# Fitting antibody loops to a gamma-butyrobetaine hydroxylase-like domain

The site on this gamma-butyrobetaine hydroxylase-like N-terminal domain-containing protein, from Burkholderiaceae, posed a mixed chemical problem. Aromatic and aliphatic side chains lay among arginines, acidic residues and loop backbone, so a binder had to cover nonpolar surface without stripping water from polar groups it could not pair with.

Target sequence: MNVPDSVAIDAVSGTLSMRWPDGSAAQLPSAGLRAACLCAGCRKLKLDGLWSLSRADVKLLDARPTGYGLQLVFDDGHERGIFPWVYLERMAKGELD

Starting antibody Fv: VH: QVQLVQSGAEVKKPGSSVKVSCKASGYTETLEFTSWVRQAPGQGLEYLGYIVQDFGLTNYNEKFKGRVTITADKSTSTAYMELSSLRSEDTAVYYCAREEMDMHGDTYSSVWGQGTMVTVSS VL: DVVMTQSPLSLPVTLGQPASISCRSSQSVESKFGVVIENWFQQRPGQSPRRLIYKTENVDSGVPDRFSGSGSGTDFTLKISRVEAEDVGVYYCMQVLGGTLTFGQGTKLEIK

Here is the predicted structure of the unmutated complex.
């Protein structure tokens, strides 16, 4: 079970901070999270070669838990992305793919 | 509307493996989770694992301890579940289920395949 | 570790009468982050499971309004206000925690 036991957003940096029961921790920058969005719209744009980051300074505003992961809300108005817990863990380890 | 069509029934010997397929038809604009659940005769539902199909990310029930492998072929919209080292207690109907996480109004859908009977006997 | 316990396991009901099925989780379904994911499924004889209720109280699309869900913490309830013949089947509660699905044992609803 790879669910963090704590999740926080640094209001100044917009960094998502996570800590797992085994003592491991990660901090993920907002822009990296925004670029990693898995929602259908973002996936389609990436497949079509049309995706781009809305702003270099995009900020994470909220992280809303679901049974499968976190819904991340960004200050560019994007909130459709669900980030599965397995995906967040892989991002934290630098092991995406 | 999405439909899930599973491969046909299988009869297997103990110690062998089975690979069940689950093909999705229809269009989706949401993140696709394909979950696998089984039901032994006269018994309840038991979770095996899931895959996030677009990215090959998996999560497994620890009970199956490396006996289950879930994969997907994006080009054919098909997920697969392989169970190895089969035992008689693995005799069950195996279901795939697909969840769509549409965040509009916090609504999401759930669709189940027709089930695949796997019989393990000597 | 999570166990979902349903009661009763067998539920004979007279047509037109109400029915109630309870489900108890061995640990709170509220995650550390306040998410409560508790669903109800119906399995009619010879058919695949069908979701009725998601997130404790939300009735799924196409489900008759005689079905309702409620609960909090460890205790959850599915209610049918007026049982009809088509309601025969087995009902399962289910909890999602960390992407893991845990089902109750099932409650067999029969018309007496």
């Amino acid at each position: 079970m790879n669910v963090p036991d704590s999740v926080a957003i640094d209001a100044v940096s917009g960094t998502l901070s996570m800590r797992w029961p085994d003592g491991s921790a990660a901090q993920l920058p907002s822009a990296g999270l925004r670029a990693a969005c898995l929602c259908a719209g973002c996936r389609k744009l990436k497949l079509d070669g049309l995706w781009s980051l809305s702003r270099a300074d995009v900020k994470l505003l909220d992280a809303r838990p679901t049974g499968y992961g976190l819904q991340l809300v960004f200050d560019d108005g994007h909130e459709r992305g669900i980030f599965p817990w397995v995906y967040l863990e892989r991002m934290a380890k630098g092991e995406l793919d | 509307q999405v439909q899930l069509v599973q491969s046909g029934a299988e009869v297997k010997k103990p110690g062998s493996s089975v690979k069940v397929s689950c093909k999705a038809s229809g269009y989706t604009e949401t993140l696709e989770f394909t979950s696998w659940v089984r039901q032994a005769p006269g018994q309840g539902l038991e979770y095996l694992g899931y895959i996030v199909q677009d990215f090959g990310l998996t999560n497994y029930n620890e009970k199956f301890k490396g006996r289950v492998t879930i994969t997907a072929d994006k080009s054919t919209s098909t997920a697969y579940m392989e169970l190895s080292s089969l035992r008689s207690e693995d005799t069950a109907v195996y279901y795939c289920a697909r969840e769509e996480m549409d965040m509009h109004g916090d609504t999401y859908s759930s669709v189940w395949g027709q089930g695949t009977m796997v019989t393990v006997s000597s | 570790d999570v166990v979902m316990t349903q009661s009763p396991l067998s539920l004979p009901v007279t047509l037109g009468q109400p029915a109630s099925i309870s489900c108890r989780s061995s640990q709170s379904v509220e995650s550390k982050f306040g998410v409560v994911i508790e669903n109800w499924f119906q399995q009619r004889p010879g058919q695949s499971p069908r979701r009725l209720i998601y997130k404790t109280e939300n009735v799924d699309s196409g489900v008759p309004d005689r079905f309702s869900g409620s609960g909090s913490g460890t205790d959850f309830t599915l209610k049918i206000s007026r049982v009809e013949a088509e309601d025969v089947g087995v009902y399962y509660c289910m909890q999602v925690l960390g992407g893991t699905l845990t089902f109750g044992q099932g409650t067999k609803l029969e018309i007496k």

Nothing here was measured in an experiment; both the structures and the effects on binding were computed. Numbering runs sequentially along each chain, not by an antibody scheme. Binder residues are marked VH or VL, and unmarked residues belong to the target. Each mutant was built on, and compared with, the best design so far, called the working design.

## CDR-L1 and the target's N-terminal strand

The first mutant combined VL F33V and V35E. VL Phe33 had rested against Asp5, Ser6, Val7 and Trp85, and VL Val35 against Pro65. The model suggested that the pair left affinity higher than before, and both changes entered the working design.

VL Val33 kept Ser6, Val7 and Trp85, VL Glu35 stayed on Pro65, and VH Met103 gained contact with Glu79. An aromatic ring appeared unnecessary at VL position 33, though the contacts did not reveal which change helped.

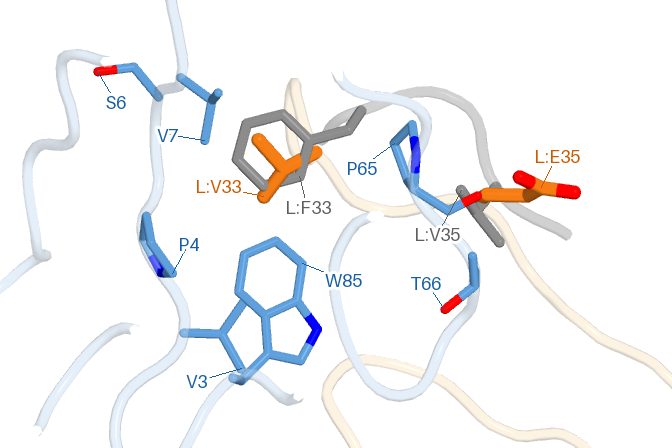
VL F33V and V35E near Ser6, Val7, Pro65 and Trp85, with old side chains gray, new ones orange and target residues blue. Throughout, dashed lines are the polar contacts of just the one model drawn; some don't hold up in repeat predictions, and the text doesn't count them.

## CDR-H2 and CDR-H3

VH L57W and T58S altered CDR-H2, where the leucine had lain against Val86, Tyr87 and Arg90 of a target helix and the threonine had grazed Val86. Predicted affinity for this mutant stayed about the same, and it was set aside.

VH Trp57 additionally reached Leu38, while VH Ser58 made no lasting contact. Elsewhere, VH Asn59 lost Met1 and VL Ile37 lost Gly67, which may have offset the wider coverage.

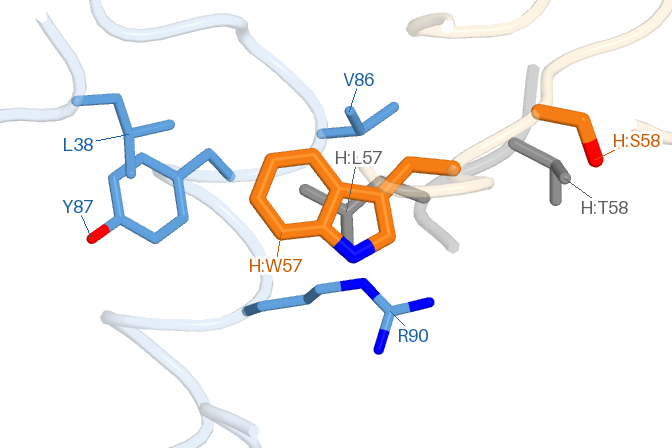
VH L57W and T58S with target Leu38, Val86, Tyr87 and Arg90.

VH H104D replaced a CDR-H3 histidine that had only brushed Gln71 and Glu79. After this change, computed affinity roughly held, and the working design kept its histidine.

VH Asp104 formed a salt bridge with Arg80, but VH Met103 left Glu79 and VH Asn59 left Met1. An ion pair often barely repays the cost of desolvating its charges, as may have happened here.

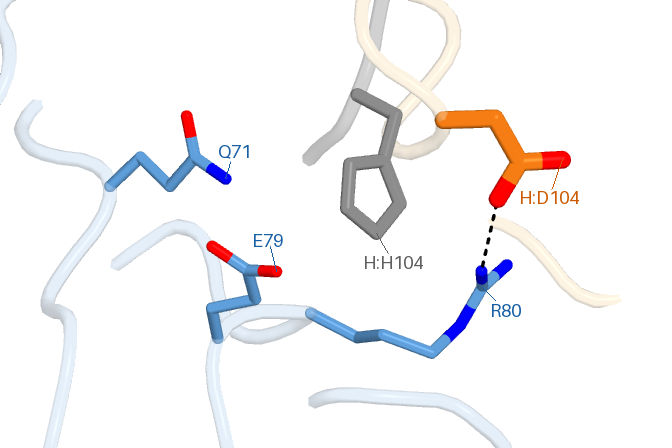
VH H104D with target Gln71, Glu79 and Arg80.

## CDR-L3 and its neighbours at the Gly67 loop

VL K32S in CDR-L1 was paired with VL G99D in CDR-L3. The lysine had no stable partner, whereas the glycine shared a backbone-to-backbone hydrogen bond with Gly67. Carrying both changes, the binder was predicted to bind less well than the working design, and neither was kept.

VL Ser32 bonded to the backbone of Asp5, but VL Asp99 lost the Gly67 bond and merely skimmed Asn2, Val3 and Gly67. That loss seemed the likelier cause.

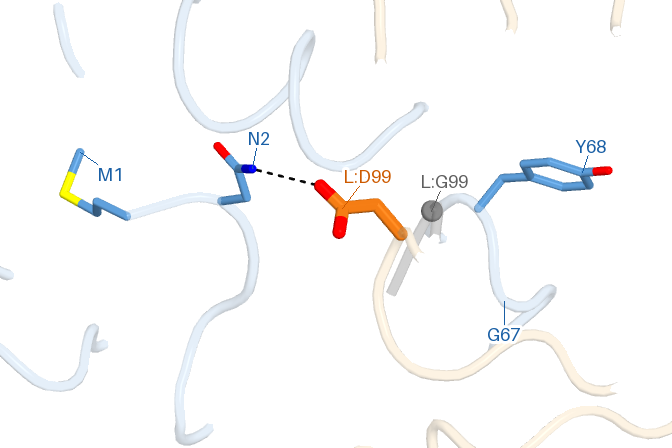
VL G99D with target Met1, Asn2, Gly67 and Tyr68.

VL G99D then appeared with VH H104G, replacing the glycine bonded to Gly67 and the histidine at the edge of Gln71 and Glu79. The model put affinity lower than before, and the mutant was dropped.

VH Gly104 lightly touched Glu79 and Arg80. VL Asp99 lay against Met1 and bonded to its backbone, again without the Gly67 bond. The shared aspartate was the natural suspect, although neither mutant isolated it.

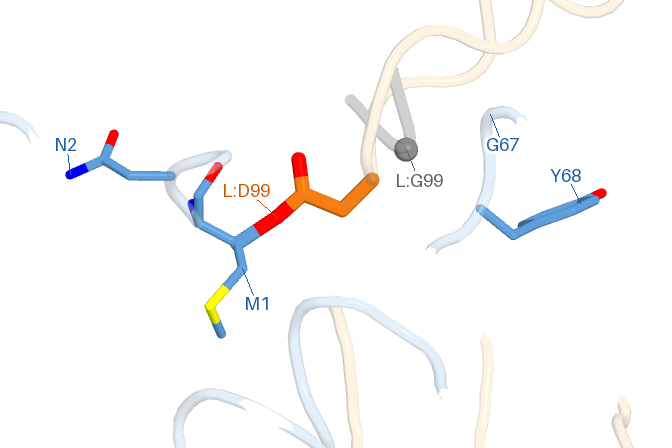
VL G99D, made alongside VH H104G, with target Met1, Asn2, Gly67 and Tyr68.

## The VH loops near Arg43 and Pro84

VH L31F and D54E changed a CDR-H1 leucine that touched Leu38 and Pro84 and a CDR-H2 aspartate salt-bridged to Arg43. Predicted affinity was essentially level, so the working design stood.

VH Phe31 found no steady partner, VH Glu54 scarcely reached Arg43, and VH Phe33 lost Pro84. New contacts of VH Phe55 with Tyr87 and VH His104 with Arg80 may have compensated.

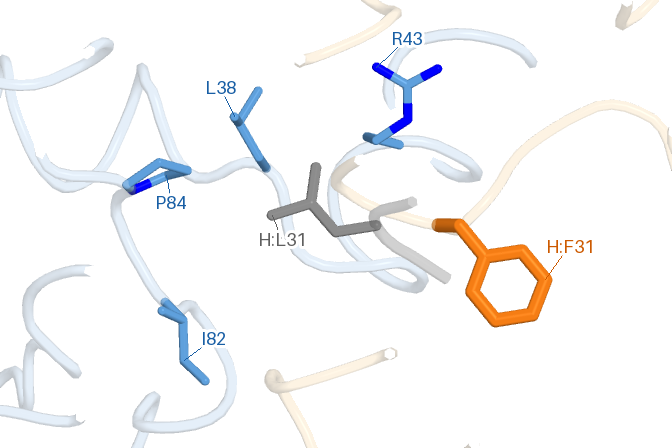
VH L31F with target Leu38, Arg43, Ile82 and Pro84.

VH L31D, on its own, replaced the same leucine beside Leu38 and Pro84. As a result, modelled affinity decreased, and the leucine stayed.

VH Asp31 instead touched Cys39 and bonded to the backbone of Ala40, while VH Phe33 lost Tyr68. Since phenylalanine had been tolerated without the leucine's contacts, the cost probably came from placing a charge by nonpolar surface or from disturbing the packing on Tyr68.

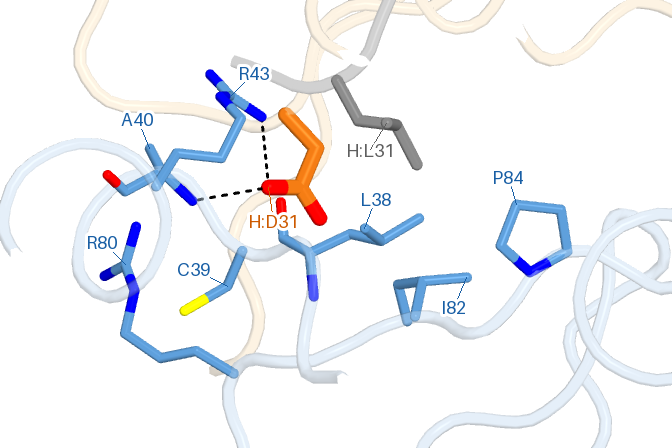
VH L31D with target Leu38, Cys39, Ala40 and Pro84.

## Both chains around Thr66, Gly67 and Tyr68

VL G34S and G99A gave side chains to two glycines, the first without a steady contact and the second bonded to Gly67. With these changes, the binder improved on the working design in predicted binding, and both were carried forward.

VL Ser34 bonded to the Thr66 backbone and touched Trp85, while VL Ala99 kept the Gly67 bond and reached Tyr68. The backbones of VL Glu35 and VH Glu99 gained hydrogen bonds to Thr66 and Tyr68, respectively. Small side chains may have filled gaps and steadied the loops, though their separate shares were unknown.

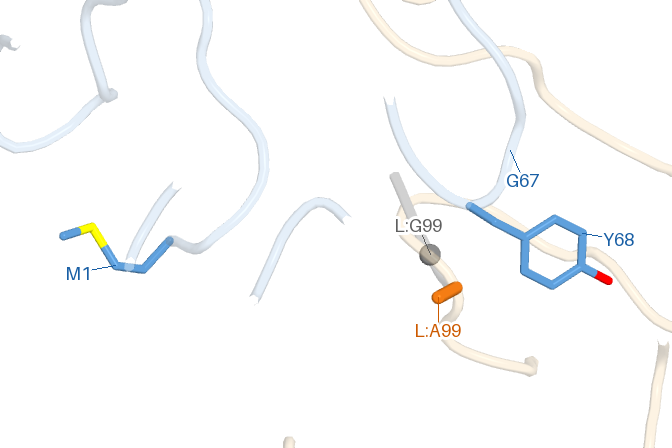
VL G99A with target Met1, Gly67 and Tyr68.

VL A99D exchanged that alanine, with its Gly67 bond and Tyr68 contact, for aspartate. The model suggested that this left affinity lower, and alanine was retained.

VL Asp99 lost both interactions and only grazed Asn2, Val3, Trp85 and Val86. VH Glu99 and VH Met101 also lost interactions with Tyr68, and VL Ser34 its bond to Thr66. Now isolated, aspartate appeared too large or too charged for this close backbone approach.

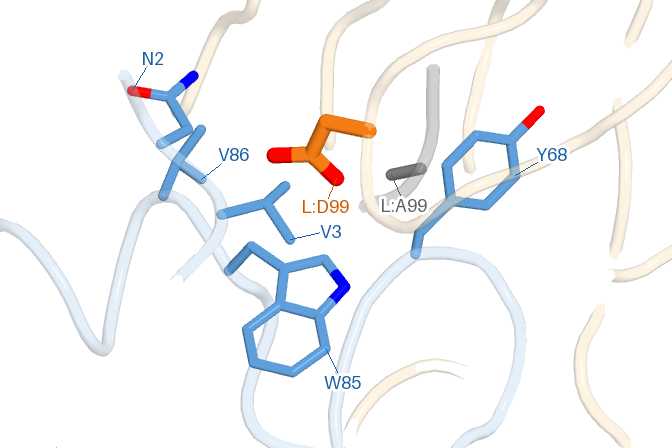
VL A99D with target Asn2, Val3, Tyr68, Trp85 and Val86, the old binder overlaid on the new pose.

VH E99L and VL E35H replaced two glutamates. The first had bonded through its backbone to Tyr68, and the second had leaned on Thr66 and paired with its backbone. Predicted affinity fell sharply, and the mutant was discarded.

The model could not place the binder with confidence, so no contacts were available to explain the fall or assign it to either change.

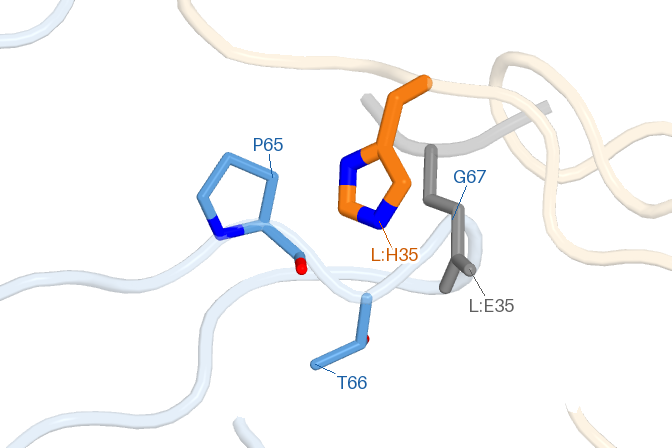
VL E35H with target Pro65, Thr66 and Gly67.

VH E99W changed only the CDR-H3 glutamate whose backbone bonded to Tyr68. Computed affinity decreased as a result, and the glutamate remained.

VH Trp99 made only glancing contact with Tyr68, and the hydrogen bond was gone. The indole was perhaps too bulky to settle beside the tyrosine.

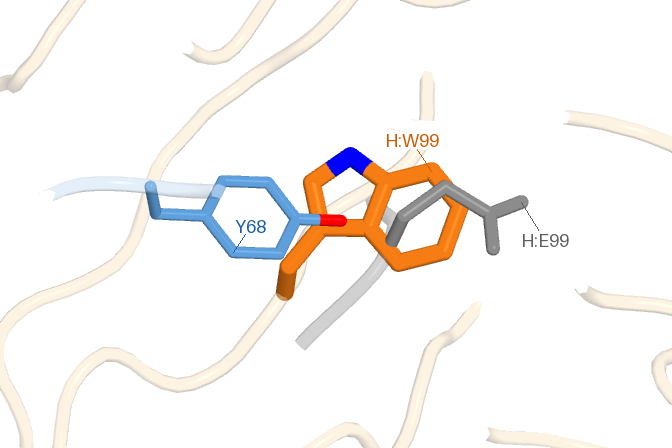
VH E99W with target Tyr68.

VH F33Y came with VL A99I. The CDR-H1 phenylalanine had touched Tyr68 and Pro84, and the alanine had engaged Gly67 and Tyr68. Carrying this pair, the binder was severely impaired in predicted binding relative to the working design, which was left as it was.

No reliable pose emerged. Either the added hydroxyl or the branched isoleucine could have crowded Tyr68, but this remained conjecture.

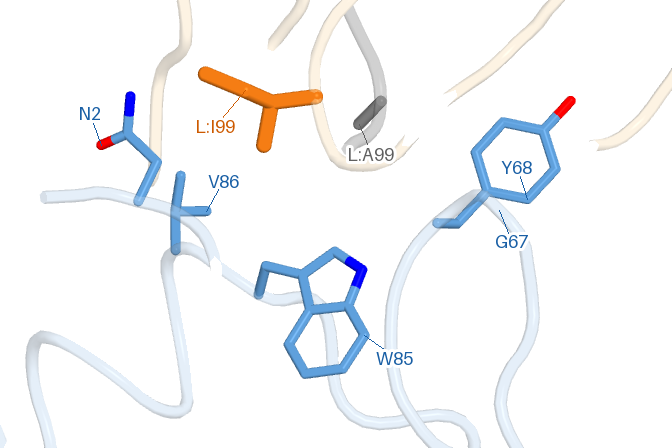
VL A99I with target Gly67, Tyr68, Trp85 and Val86.

## CDR-H3 beside Tyr68

VH M101I replaced a methionine that lay against Tyr68 and Ile82. The model indicated higher affinity than before, and the change joined the working design.

VH Ile101 touched only Tyr68, VH Met103 also lost Ile82, and VH Glu99 now bonded to Tyr68 through its side chain instead of its backbone. The contacts did not clearly explain the gain; a less flexible side chain may have been cheaper to fix in place.

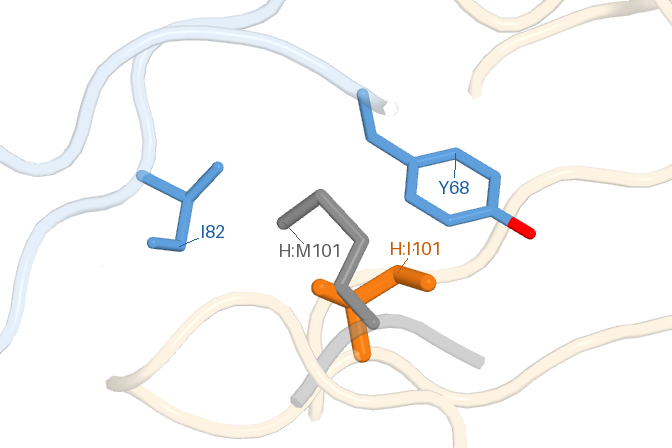
VH M101I with target Tyr68 and Ile82.

VH T107P changed a threonine that also rested on Tyr68. Predicted affinity for this mutant went up, and the proline was adopted.

VH Pro107 kept the same contact and added none. Because proline restricts backbone rotation, it plausibly held CDR-H3 nearer its bound shape.

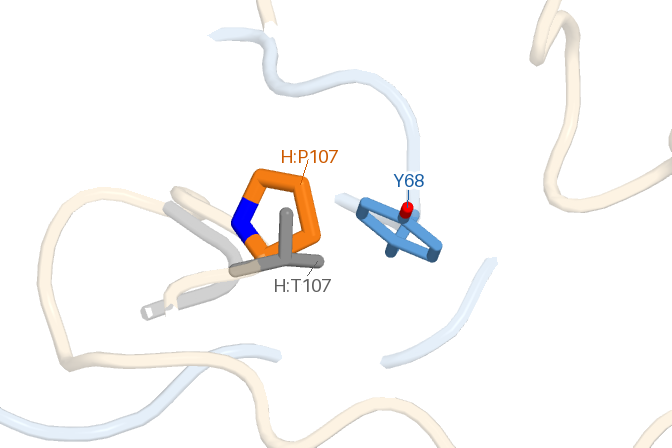
VH T107P with target Tyr68.

VH E99V replaced the glutamate now hydrogen-bonded to Tyr68. Following this change, expected affinity held about steady, and the working design kept glutamate.

VH Val99 sat against Tyr68, so compact nonpolar contact apparently could stand in for the bond. The charge seemed dispensable, at least in this version of the loop.

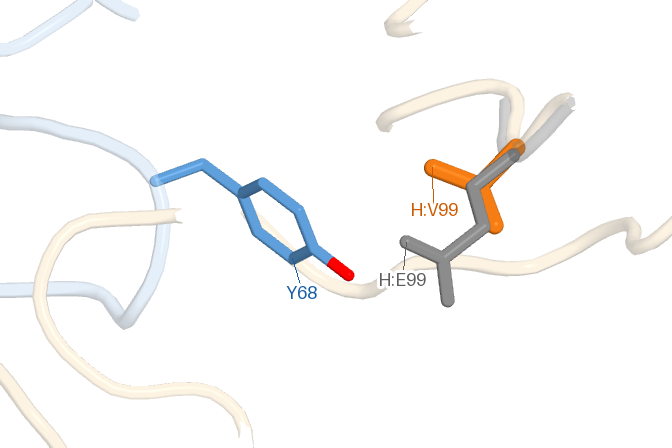
VH E99V with target Tyr68.

## The edges of the site

VL L97W altered a CDR-L3 leucine that had just reached Gly67. With tryptophan there, the binder was about equal to the working design in modelled binding, and the change was not taken up.

VL Trp97 lay against Met1 and Val3. Chain ends are often mobile, which may be why covering this one earned little.

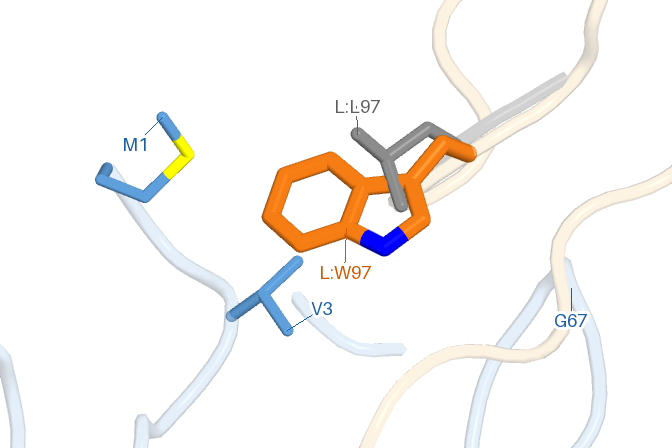
VL L97W with target Met1, Val3 and Gly67.

VH E29S in CDR-H1 was combined with VH M103Y in CDR-H3. The glutamate's backbone had bonded to Arg43, and the methionine had touched Glu79 and Arg80 while its backbone bonded to Gln71. The model suggested that the pair left affinity lower, and neither change was kept.

VH Ser29 had no lasting contact, VH Tyr103 retained only Arg80, and VL Val33 lost Asp5. The missing hydrogen bonds were a plausible cause, though the changes could not be judged separately.

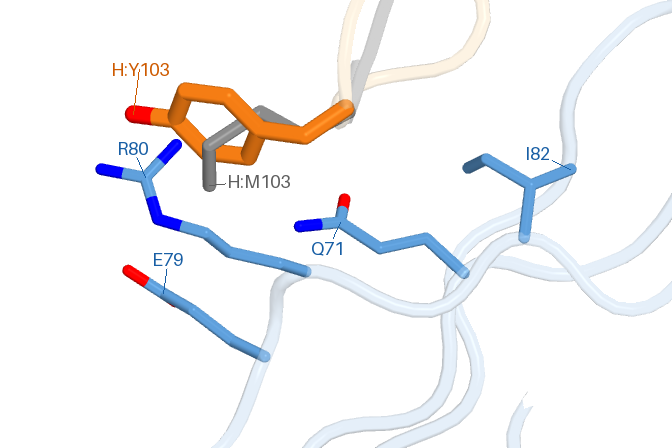
VH M103Y with target Gln71, Glu79, Arg80 and Ile82.

VH F55W and VL E35L changed a CDR-H2 phenylalanine lying on Leu38 and Arg43 and the CDR-L1 glutamate paired with Thr66. Predicted affinity dropped steeply, and the mutant was rejected.

The binder shifted on the target. VH Trp55 touched Leu38 and Tyr87, and VL Leu35 left Thr66 for Asp5, Val7 and Trp85. VH Glu29 lost Arg43, VH Leu31 lost Ile82 and Pro84, and VH Lys74 came near the like-charged Arg43. The displacement probably cost more than the new contacts returned, and either change could have driven it.

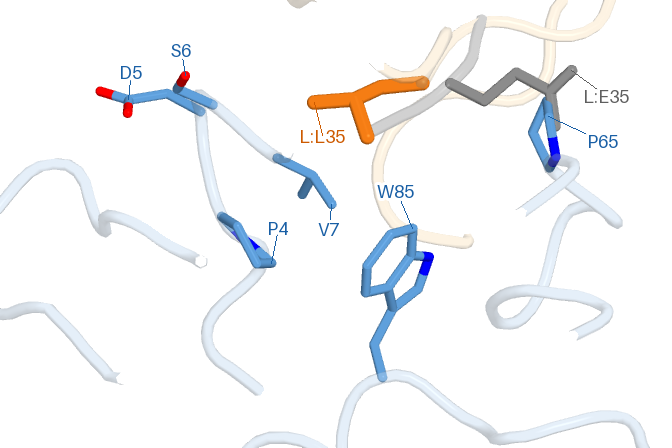
VL E35L with target Asp5, Val7, Pro65 and Trp85, the old binder overlaid on the new pose.

## The whole interface

The best design carried VL F33V, G34S, V35E and G99A with VH M101I and T107P. It was predicted to bind far better than the starting Fv, and its interface was modelled with confidence.

Final sequence: VH: QVQLVQSGAEVKKPGSSVKVSCKASGYTETLEFTSWVRQAPGQGLEYLGYIVQDFGLTNYNEKFKGRVTITADKSTSTAYMELSSLRSEDTAVYYCAREEIDMHGDPYSSVWGQGTMVTVSS VL: DVVMTQSPLSLPVTLGQPASISCRSSQSVESKVSEVIENWFQQRPGQSPRRLIYKTENVDSGVPDRFSGSGSGTDFTLKISRVEAEDVGVYYCMQVLGATLTFGQGTKLEIK

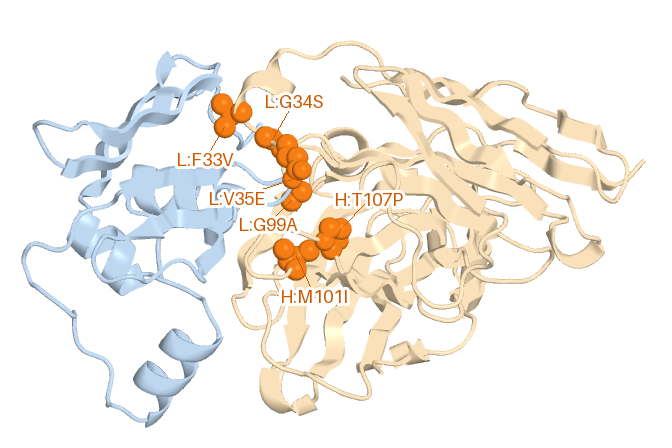
The final complex, with the target pale blue, the binder pale orange and side chains that differ from the start as orange spheres.

The predictions favored a binder that surrounded Tyr68 and paired with the backbone just before it. VH Phe33, VH Ile101, VH Pro107, VL Ile37, VL Val96 and VL Ala99 formed the nonpolar surround, while VL Glu35 bonded to Thr66, and VL Gly98 and VL Ala99 to Gly67. Compact, restrained residues suited VH positions 101 and 107, a small uncharged one suited VL position 99, and either glutamate or valine served at VH position 99. On the flanks, small side chains at VL positions 33 and 34 met Trp85, and nonpolar ones at VH positions 31, 52, 55 and 57 covered Leu38, Pro84 and the adjoining helix.

The predictions disfavored aspartate at VL position 99 or VH position 31, and tryptophan at VH position 99. Replacing VL Glu35, or enlarging VH Phe33 and VL Ala99 together, accompanied the largest losses, although only in paired changes. An added salt bridge or tryptophan at the edge brought no clear predicted gain by comparison with a close fit around the loop from Thr66 to Tyr68.